Changing a minibinder against a Xenorhabdus cytoplasmic protein

The target is a cytoplasmic protein from Xenorhabdus, or possibly one domain of it: MNTSTSTSALLAAECRKDYVHYRHLANLFSPRSQDRNFFNKKAWLQRKKFRDWSAVLVKQSKFISAFKNYGFDVIEVGDTKYDIFKGNKFIATAFYDKHTNRVWDSYDCVHHLNDYVSKIHSEYN

The starting design is a 75-residue minibinder: SKEDKEILKYDLEDLKEEIAIYEAGEKDAISVIDSIVQDIQQILEENPELKPIVKEFKKKNPFSELSEEYFKIIL

The two are predicted to dock like this:
Amino acid sequence: MNTSTSTSALLAAECRKDYVHYRHLANLFSPRSQDRNFFNKKAWLQRKKFRDWSAVLVKQSKFISAFKNYGFDVIEVGDTKYDIFKGNKFIATAFYDKHTNRVWDSYDCVHHLNDYVSKIHSEYN
Amino acid sequence: SKEDKEILKYDLEDLKEEIAIYEAGEKDAISVIDSIVQDIQQILEENPELKPIVKEFKKKNPFSELSEEYFKIIL
């Protein structure tokens, strides 16, 4: 099992697979035909889903990158849940809301991402 | 038509994205790219007045040698 692969990455891969599948089905029919348009429409629905999950991945990458810049390691343990380490030392489990760019953990109030990263950096460097 | 213009715009965005995916190493994108190109070619054959939209899209988007080849086929 690939423990470094996020749920969002798996869901994006499924959407990509389905998009390709519907495009291949569309290829069985002549360009501009009713059936080709039907399958292209199904493909475009999967493309929208792929874009949505890819945007989640970008925001998750933003969270990980923010800590990596200060020498922390971040492991995704759920869609919004991350374990933060400094070397082998466990620092915190944090939750990240990609829609508001806000972070919280079990010991602290909600912060914007940069404020939380600065706080952790100050405390553990 | 208005509908054909919208389909063209969707296909152009799909083409851009699939070329990027192919160049990142996803080889299954090539058959999808070929399908999109075929659809665009037919749209432009039926609606030659839409060719400027494709030319503008090409200008606004940085492209590789691979995408230049596809736009040559389309245009």

All structures and binding effects described here are computed predictions, not experimental measurements.

Round 1 makes three changes to the binder: p.Asp14Gln, p.Glu17Gln and p.Ile36Glu. Asp14 forms salt bridges with target Arg23 and Arg47 and hydrogen bonds with Tyr19 and Trp44. Glu17 pairs with target Arg47 and Arg51, and Ile36 rests against Arg23. The result is a large predicted loss, with no reliable placement of the binder. Removing two negative charges beside arginines is a plausible cause. The starting sequence remains the working design.

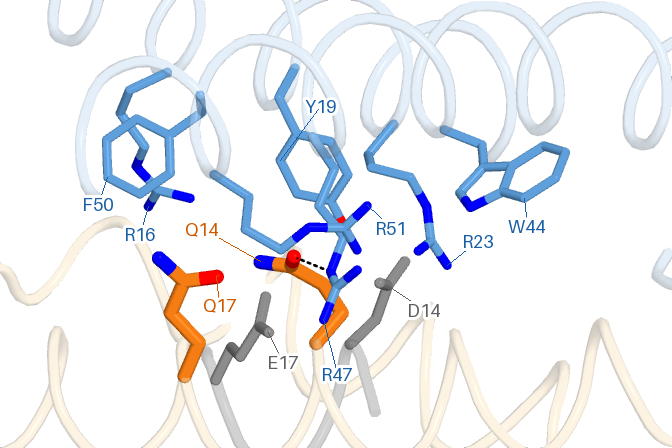
Binder changes p.Asp14Gln and p.Glu17Gln near target Arg23, Arg47 and Arg51, with old side chains gray, new ones orange and target residues blue. Dashes in these pictures mark polar contacts in a single prediction; the text follows the consensus of the predictions, so the two can differ.

Round 2 combines p.Glu17Leu, p.Ser35Gly and p.Asp39Glu. Glu17 pairs with target Arg47 and Arg51, Ser35 hydrogen-bonds to target Asn27 and Arg36, and Asp39 engages target Arg23, Arg36 and Asn40. Predicted binding is about the same, and nothing is kept. Glu39 preserves the aspartate's contacts and Gly35 keeps a backbone bond to Arg36. Leu17 only grazes the target, so the salt bridges at that position appear dispensable here.

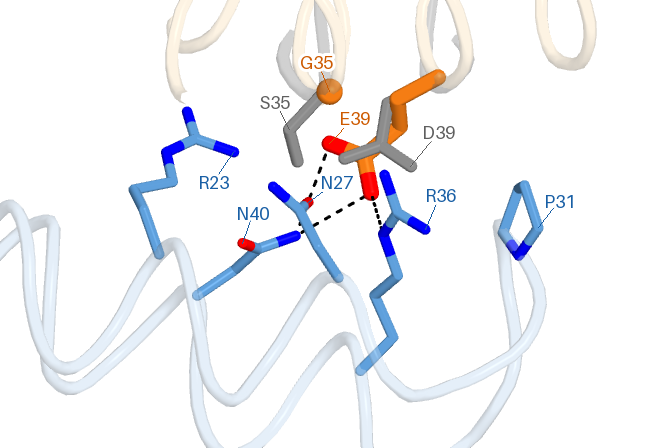
Changes p.Asp39Glu and p.Ser35Gly beside target Arg23, Asn27, Arg36 and Asn40.

Round 3 tries p.Ser31Leu, p.Gln42Glu and p.Glu49Asp. Ser31 hydrogen-bonds to target His24, Gln42 lies against target Pro31 and Arg32, and Glu49 has no lasting partner. The calculation shows no clear preference, so the working design stands. Glu42 gains a salt bridge to target Arg36, while the bonds to target His24 and Asn40 and some packing against Tyr19 disappear. These effects may cancel.

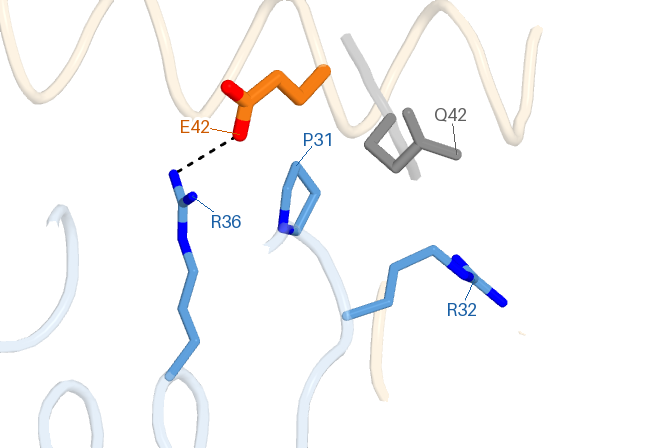
Change p.Gln42Glu with target Pro31, Arg32 and Arg36.

Round 4 introduces p.Ile21Glu, p.Val32Leu and p.Ile36Val. Ile21 touches target Arg16, Val32 sits against target Tyr19, Val20 and Arg23, and Ile36 also meets Arg23. The variant is predicted to bind worse and is dropped. Its position is too uncertain for contacts to be read, though altering three nonpolar side chains together may spoil the fit.

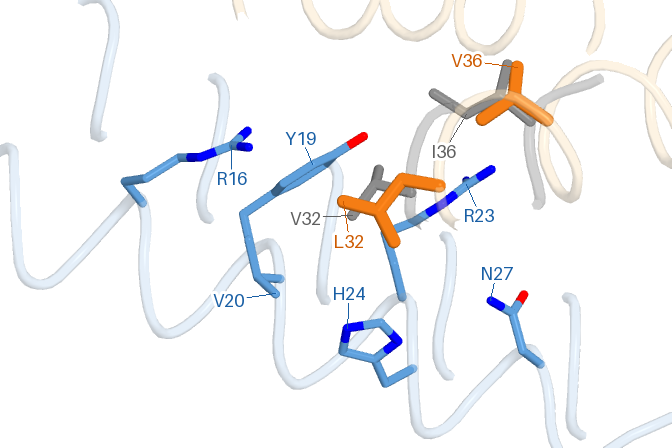
Changes p.Val32Leu and p.Ile36Val near target Tyr19, Val20 and Arg23.

Round 5 brings p.Glu17Arg, p.Gln42Met and p.Glu46Pro. Glu17 pairs with target Arg47 and Arg51, Gln42 contacts target Pro31 and Arg32, and Glu46 forms a salt bridge with Arg32. The calculation strongly disfavors the set, which yields no dependable complex and is discarded. Arg17 would face like charges, and proline could distort the binder's second helix while removing a salt bridge. Either may contribute.

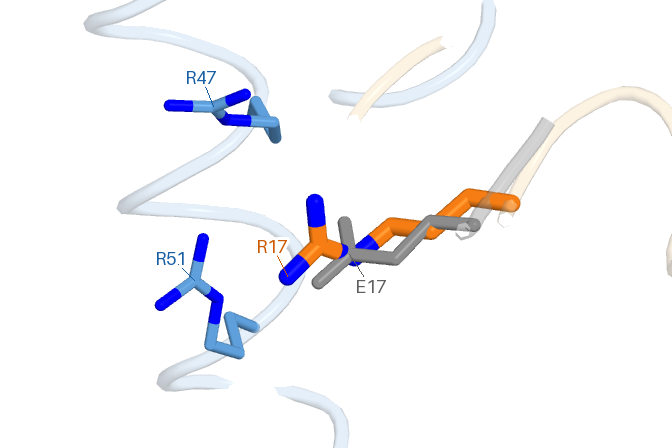
Change p.Glu17Arg beside target Arg47 and Arg51.

Round 6 tests p.Ile7Gln, p.Glu18Asn and p.Gln42Ser. Ile7 leans on target Trp44, Glu18 pairs with target Arg16 and touches Tyr19, and Gln42 meets target Pro31 and Arg32. The modelled interface improves, and all three enter the working design. Gln7 still touches Trp44, Ser42 touches Arg32, and Asn18 hydrogen-bonds to both Arg16 and Tyr19. Binder Glu26 replaces Asp28 as a partner of Arg16, binder Tyr10 gains target Arg47, and binder Asp11 loses target Arg23. The short amide at position 18 may suit its polar neighbors, but no single change can be credited.

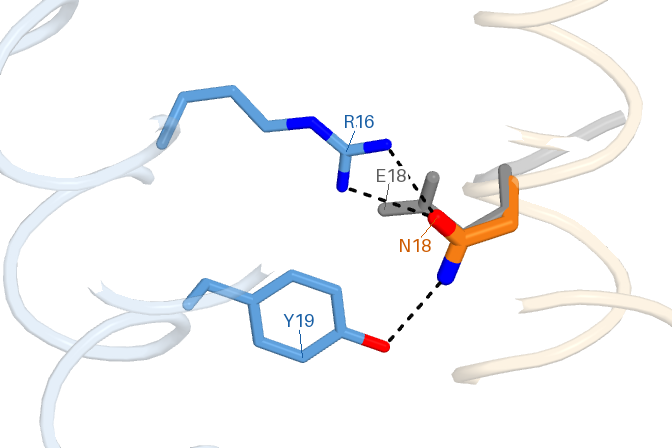
Change p.Glu18Asn with target Arg16 and Tyr19.

Round 7 makes p.Tyr10Asn, p.Ile21Phe and p.Pro52Ser. Tyr10 contacts target Trp44 and Arg47 through packing and hydrogen bonds, Ile21 touches target Arg16, and Pro52, in the third helix, makes no steady contact. This is a predicted gain, and all three are carried forward. Asn10 still touches Trp44 and bonds to Arg47, while Phe21 reaches target Phe50 as well as Arg16. An aromatic ring can lie against both an arginine and another ring, which may explain part of the gain.

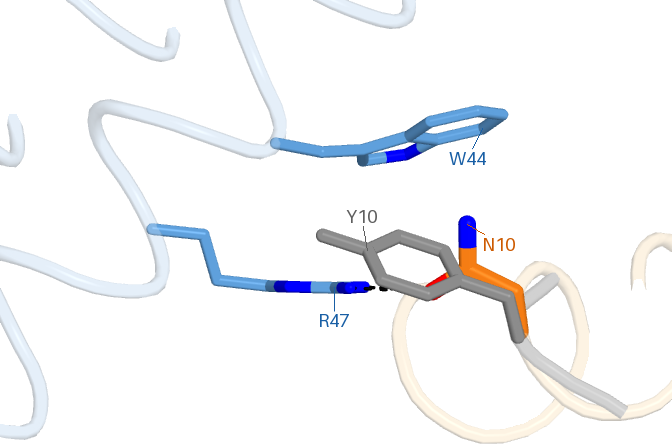
Change p.Tyr10Asn beside target Trp44 and Arg47.

Round 8 combines p.Asp14Trp, p.Glu17Asp and p.Asp39Glu. Asp14 sits among target Tyr19, Arg23, Trp44 and Arg47, Glu17 pairs with target Arg51, and Asp39 bridges target Arg23 and Arg36. Predicted binding is far worse, with no trustworthy arrangement of the chains, and the set is rejected. Since Glu39 is tolerated in round 2, suspicion falls mainly on the bulky, uncharged tryptophan, although the shorter Asp17 may also matter.

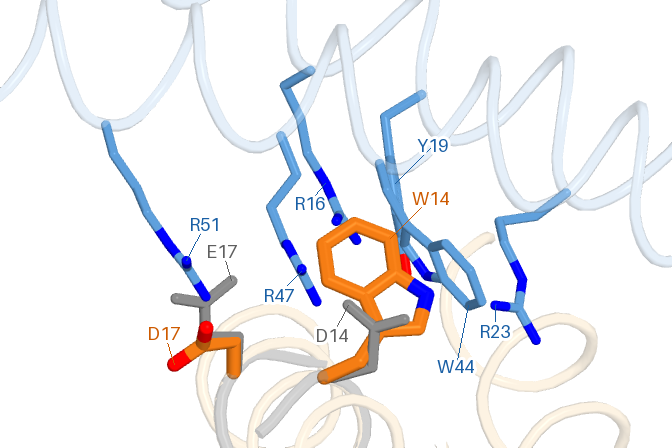
Changes p.Asp14Trp and p.Glu17Asp, laid onto the earlier design's pose, near target Tyr19, Arg23, Trp44 and Arg47.

Round 9 pairs p.Asp14Asn with p.Glu17Pro, replacing acids that engage target Arg23, Arg47 and Arg51. The modelled interface deteriorates sharply, and neither is kept. Asn14 makes only a hydrogen bond to Arg47, and Pro17 scarcely reaches that residue. Asparagine is close to aspartate in shape, which suggests that charge matters here, but proline may also disturb the first helix.

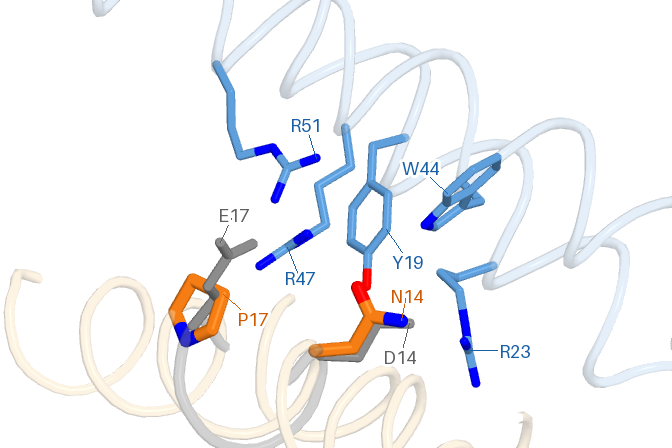
Changes p.Asp14Asn and p.Glu17Pro with target Arg23, Arg47 and Arg51.

Round 10 tries p.Phe21Leu, p.Ser42Ala and p.Glu46Asp. Phe21 lies against target Arg16 and Phe50, while Ser42 and Glu46 both contact target Arg32. A large predicted loss follows, leaving the working design as it is. The binder cannot be placed with confidence, so contacts offer no explanation. Losing the aromatic ring is one candidate.

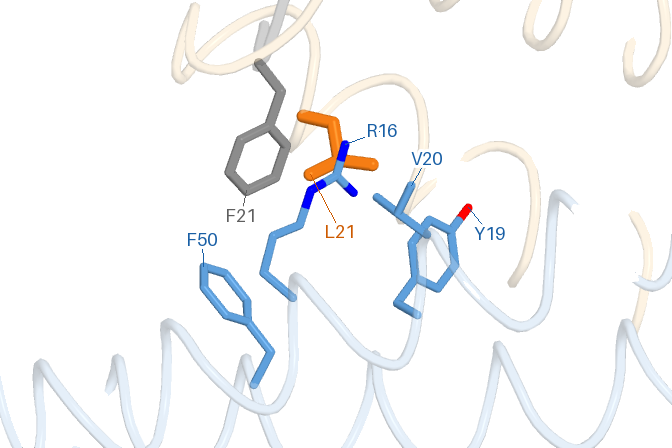
Change p.Phe21Leu, laid onto the earlier design's pose, near target Arg16 and Phe50.

Round 11 introduces p.Phe21Gln and p.Ile36Val, altering the ring beside target Arg16 and Phe50 and the side chain against target Arg23. The pair is strongly disfavored by the calculation and is set aside, again without a reliable structure. Both changes remove nonpolar surface and so may weaken packing, but their effects cannot be separated.

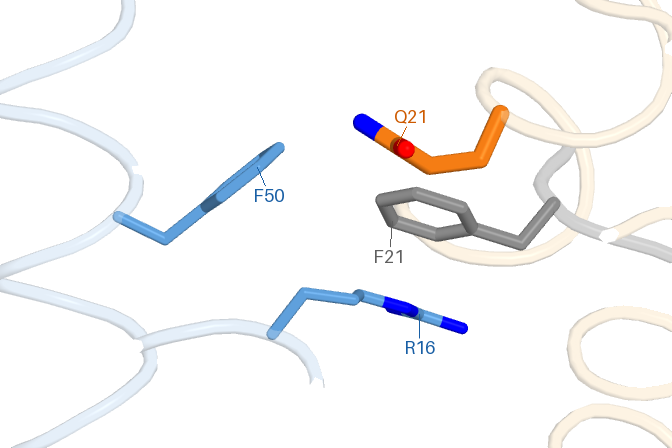
Change p.Phe21Gln beside target Arg16 and Phe50.

Round 12 tests p.Asp11Ser and p.Ser42Ala. Asp11 only brushes target Trp44, and Ser42 rests on target Arg32. The variant is predicted to bind better and becomes the working design. The new residues make much the same contacts as the old. Elsewhere, binder Gln7 gains a hydrogen bond to Arg32 and binder Glu13 a salt bridge to target Arg47, while the bond to target His24 is lost. The benefit may be indirect, perhaps helped by alanine's preference for helices. The result also points toward Leu21 or Asp46 as the problem in round 10.

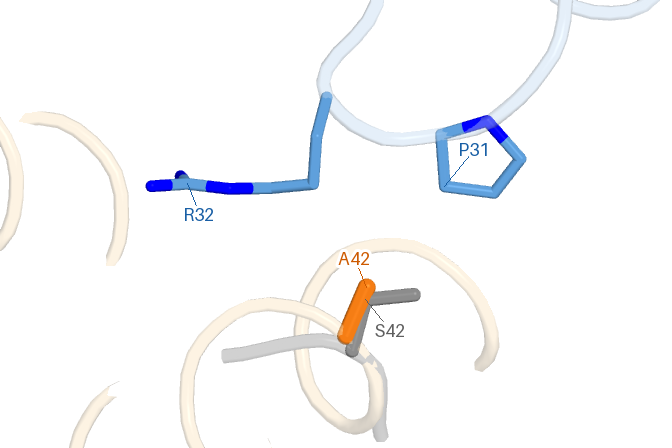
Change p.Ser42Ala with target Pro31 and Arg32.

Round 13 makes p.Asn10Ala, p.Gln38Met and p.Ile43Phe. Asn10 touches target Trp44 and bonds to Arg47, Gln38 skims target Asn27, Pro31 and Arg36, and Ile43 sits against target Arg32. The predicted loss is large, and nothing carries forward. Ala10 keeps only a backbone bond to Arg47, Met38 meets Pro31, and Phe43 finds no stable partner. Binder Asp4 and Gln7 also lose Arg32, so disruption around that arginine is a likely contributor.

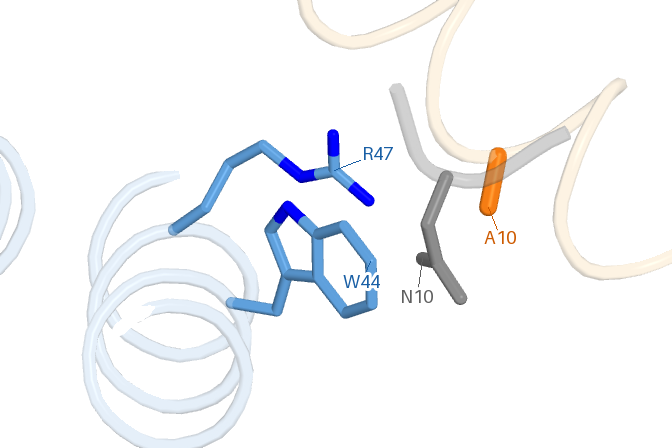
Change p.Asn10Ala near target Trp44 and Arg47.

Round 14 brings p.Ser11Ile, p.Glu26Arg and p.Ser35Ala. Ser11 grazes target Trp44, the loop residue Glu26 pairs with target Arg16, and Ser35 bonds to target Arg23 and Arg36. The calculation disfavors the variant, and it is dropped. Ile11 now sits against Trp44, but Ala35 loses the bond to Arg23 and Arg26 puts a positive charge near Arg16. Repulsion seems the likelier cause, since position 35 manages without a hydroxyl in round 2.

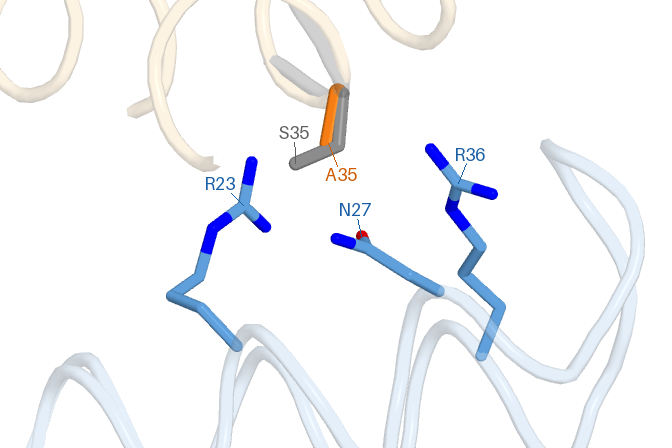
Change p.Ser35Ala beside target Arg23, Asn27 and Arg36.

Round 15 combines p.Asn18Phe, p.Ser35Asp and p.Asp39Glu. Asn18 hydrogen-bonds to target Arg16 and Tyr19, while Ser35 and Asp39 both engage target Arg23 and Arg36. Predicted binding is essentially unchanged, so the working design stays. Phe18 lies against target Tyr19, Val20 and Arg23, and both new acids pair with Arg23 and Arg36. Lost polar contacts at binder positions 7, 13 and 18 may offset these additions.

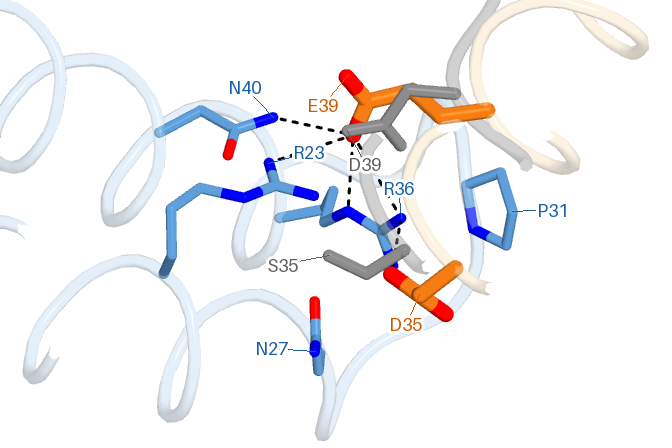
Changes p.Asp39Glu and p.Ser35Asp with target Arg23, Asn27, Arg36 and Asn40.

Round 16 pairs p.Asn10Ser with p.Asp14Glu. Both old residues contact target Trp44 and Arg47, and Asp14 also holds target Tyr19 and Arg23. The computed outcome is about level, and neither is adopted. Ser10 loses steady contact, but Glu14 keeps the hydrogen bonds and the Arg23 salt bridge, while binder Glu17 takes over pairing with Arg47. Of the replacements tried at position 14, only this acid avoids a large predicted loss, supporting a role for charge.

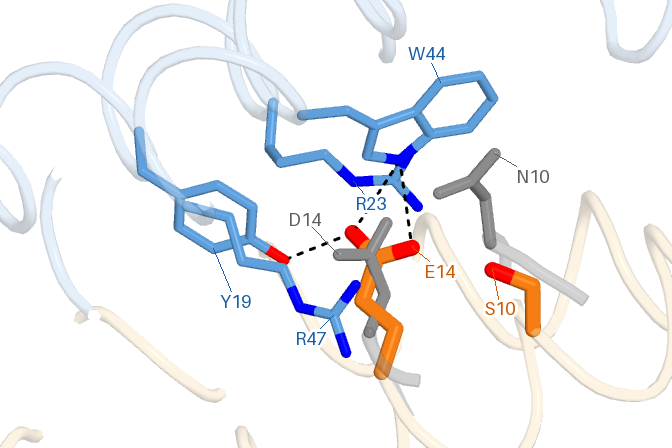
Changes p.Asp14Glu and p.Asn10Ser near target Tyr19, Arg23, Trp44 and Arg47.

Round 17 tries p.Asn18Met, p.Val32Tyr and p.Glu46Asp. Asn18 bonds to target Arg16 and Tyr19, Val32 touches target Arg23, and Glu46 pairs with target Arg32. The calculation finds little difference, and the set is not retained. Met18 trades hydrogen bonds for packing against Tyr19 and Arg23, Tyr32 extends to target Val20 and His24, and Asp46 keeps the salt bridge. Added packing may balance lost polar contacts. Tolerance of Asp46 leaves Leu21 as the main suspect in round 10.

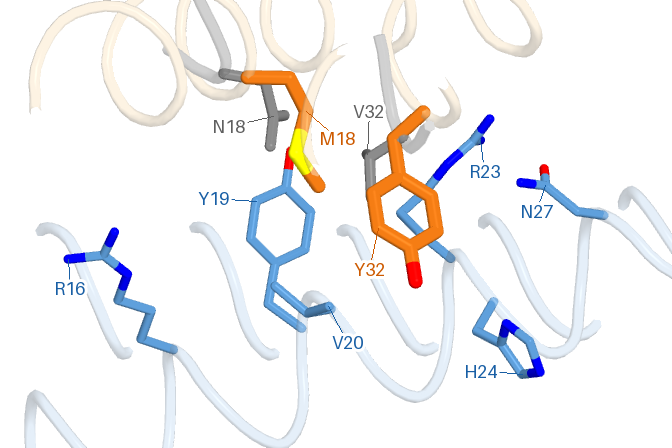
Changes p.Val32Tyr and p.Asn18Met beside target Tyr19, Val20, Arg23 and His24.

Round 18 tests p.Glu13Tyr, p.Asn18Trp and p.Ile43Tyr. Glu13 pairs with target Arg47 and Arg51, Asn18 bonds to target Arg16 and Tyr19, and Ile43 touches target Arg32. The variant is predicted to bind worse and is rejected. All three rings lie against the old partners, and Tyr43 adds a hydrogen bond to target Asn37. This apparently fails to repay the salt bridges and hydrogen bonds given up.

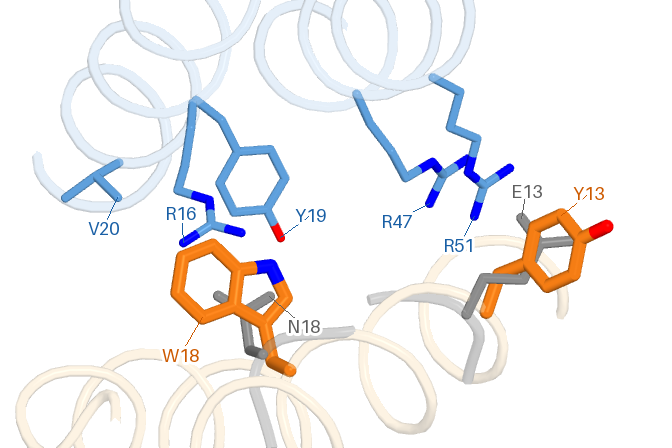
Changes p.Asn18Trp and p.Glu13Tyr with target Arg16, Tyr19, Arg47 and Arg51.

The best design overall is the working design from round 12. Relative to the start, it carries p.Ile7Gln, p.Tyr10Asn, p.Asp11Ser, p.Glu18Asn, p.Ile21Phe, p.Gln42Ala and p.Pro52Ser. It is predicted to bind far better, and its interface is modelled with confidence.

Its sequence is: SKEDKEQLKNSLEDLKENIAFYEAGEKDAISVIDSIVQDIQAILEENPELKSIVKEFKKKNPFSELSEEYFKIIL

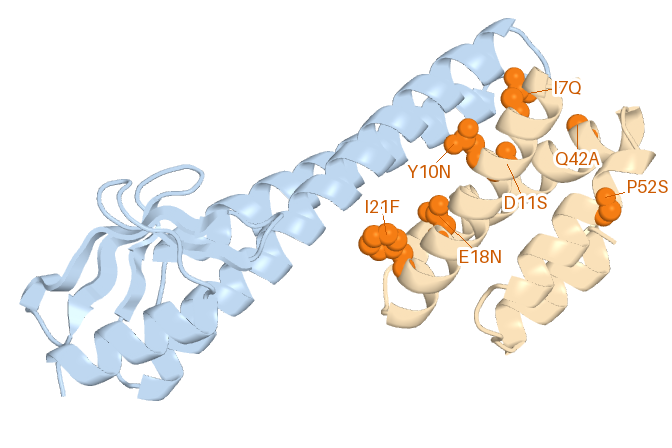
The whole final complex, with the target pale blue, the binder pale orange and side chains that differ from the start as orange spheres.

Against this arginine-rich surface, the predictions favor two helices with well-placed acids. The clearest case is binder position 14, where aspartate or glutamate meets target Tyr19, Arg23, Trp44 and Arg47. Either acid also appears to serve at position 39, facing target Arg23 and Arg36, and at 46, facing target Arg32. Binder Asp4, Glu13, Glu17 and Glu26 supply further salt bridges, though Glu17 seems replaceable by leucine.

Between the charges, the favored design has amides at binder positions 7, 10 and 18, phenylalanine at 21 against target Arg16 and Phe50, and alanine at 42 and isoleucine at 43 against target Arg32. Positions 18, 32 and 35 accept quite different side chains, but their extra contacts bring no further predicted gain.

The predictions disfavor variants that remove the charge at binder position 14, replace Phe21, Ile36 or Ile43, point arginine toward the target's arginines, or put proline into either contacting helix. Because every round changes several residues, each of these preferences is an inference from combinations.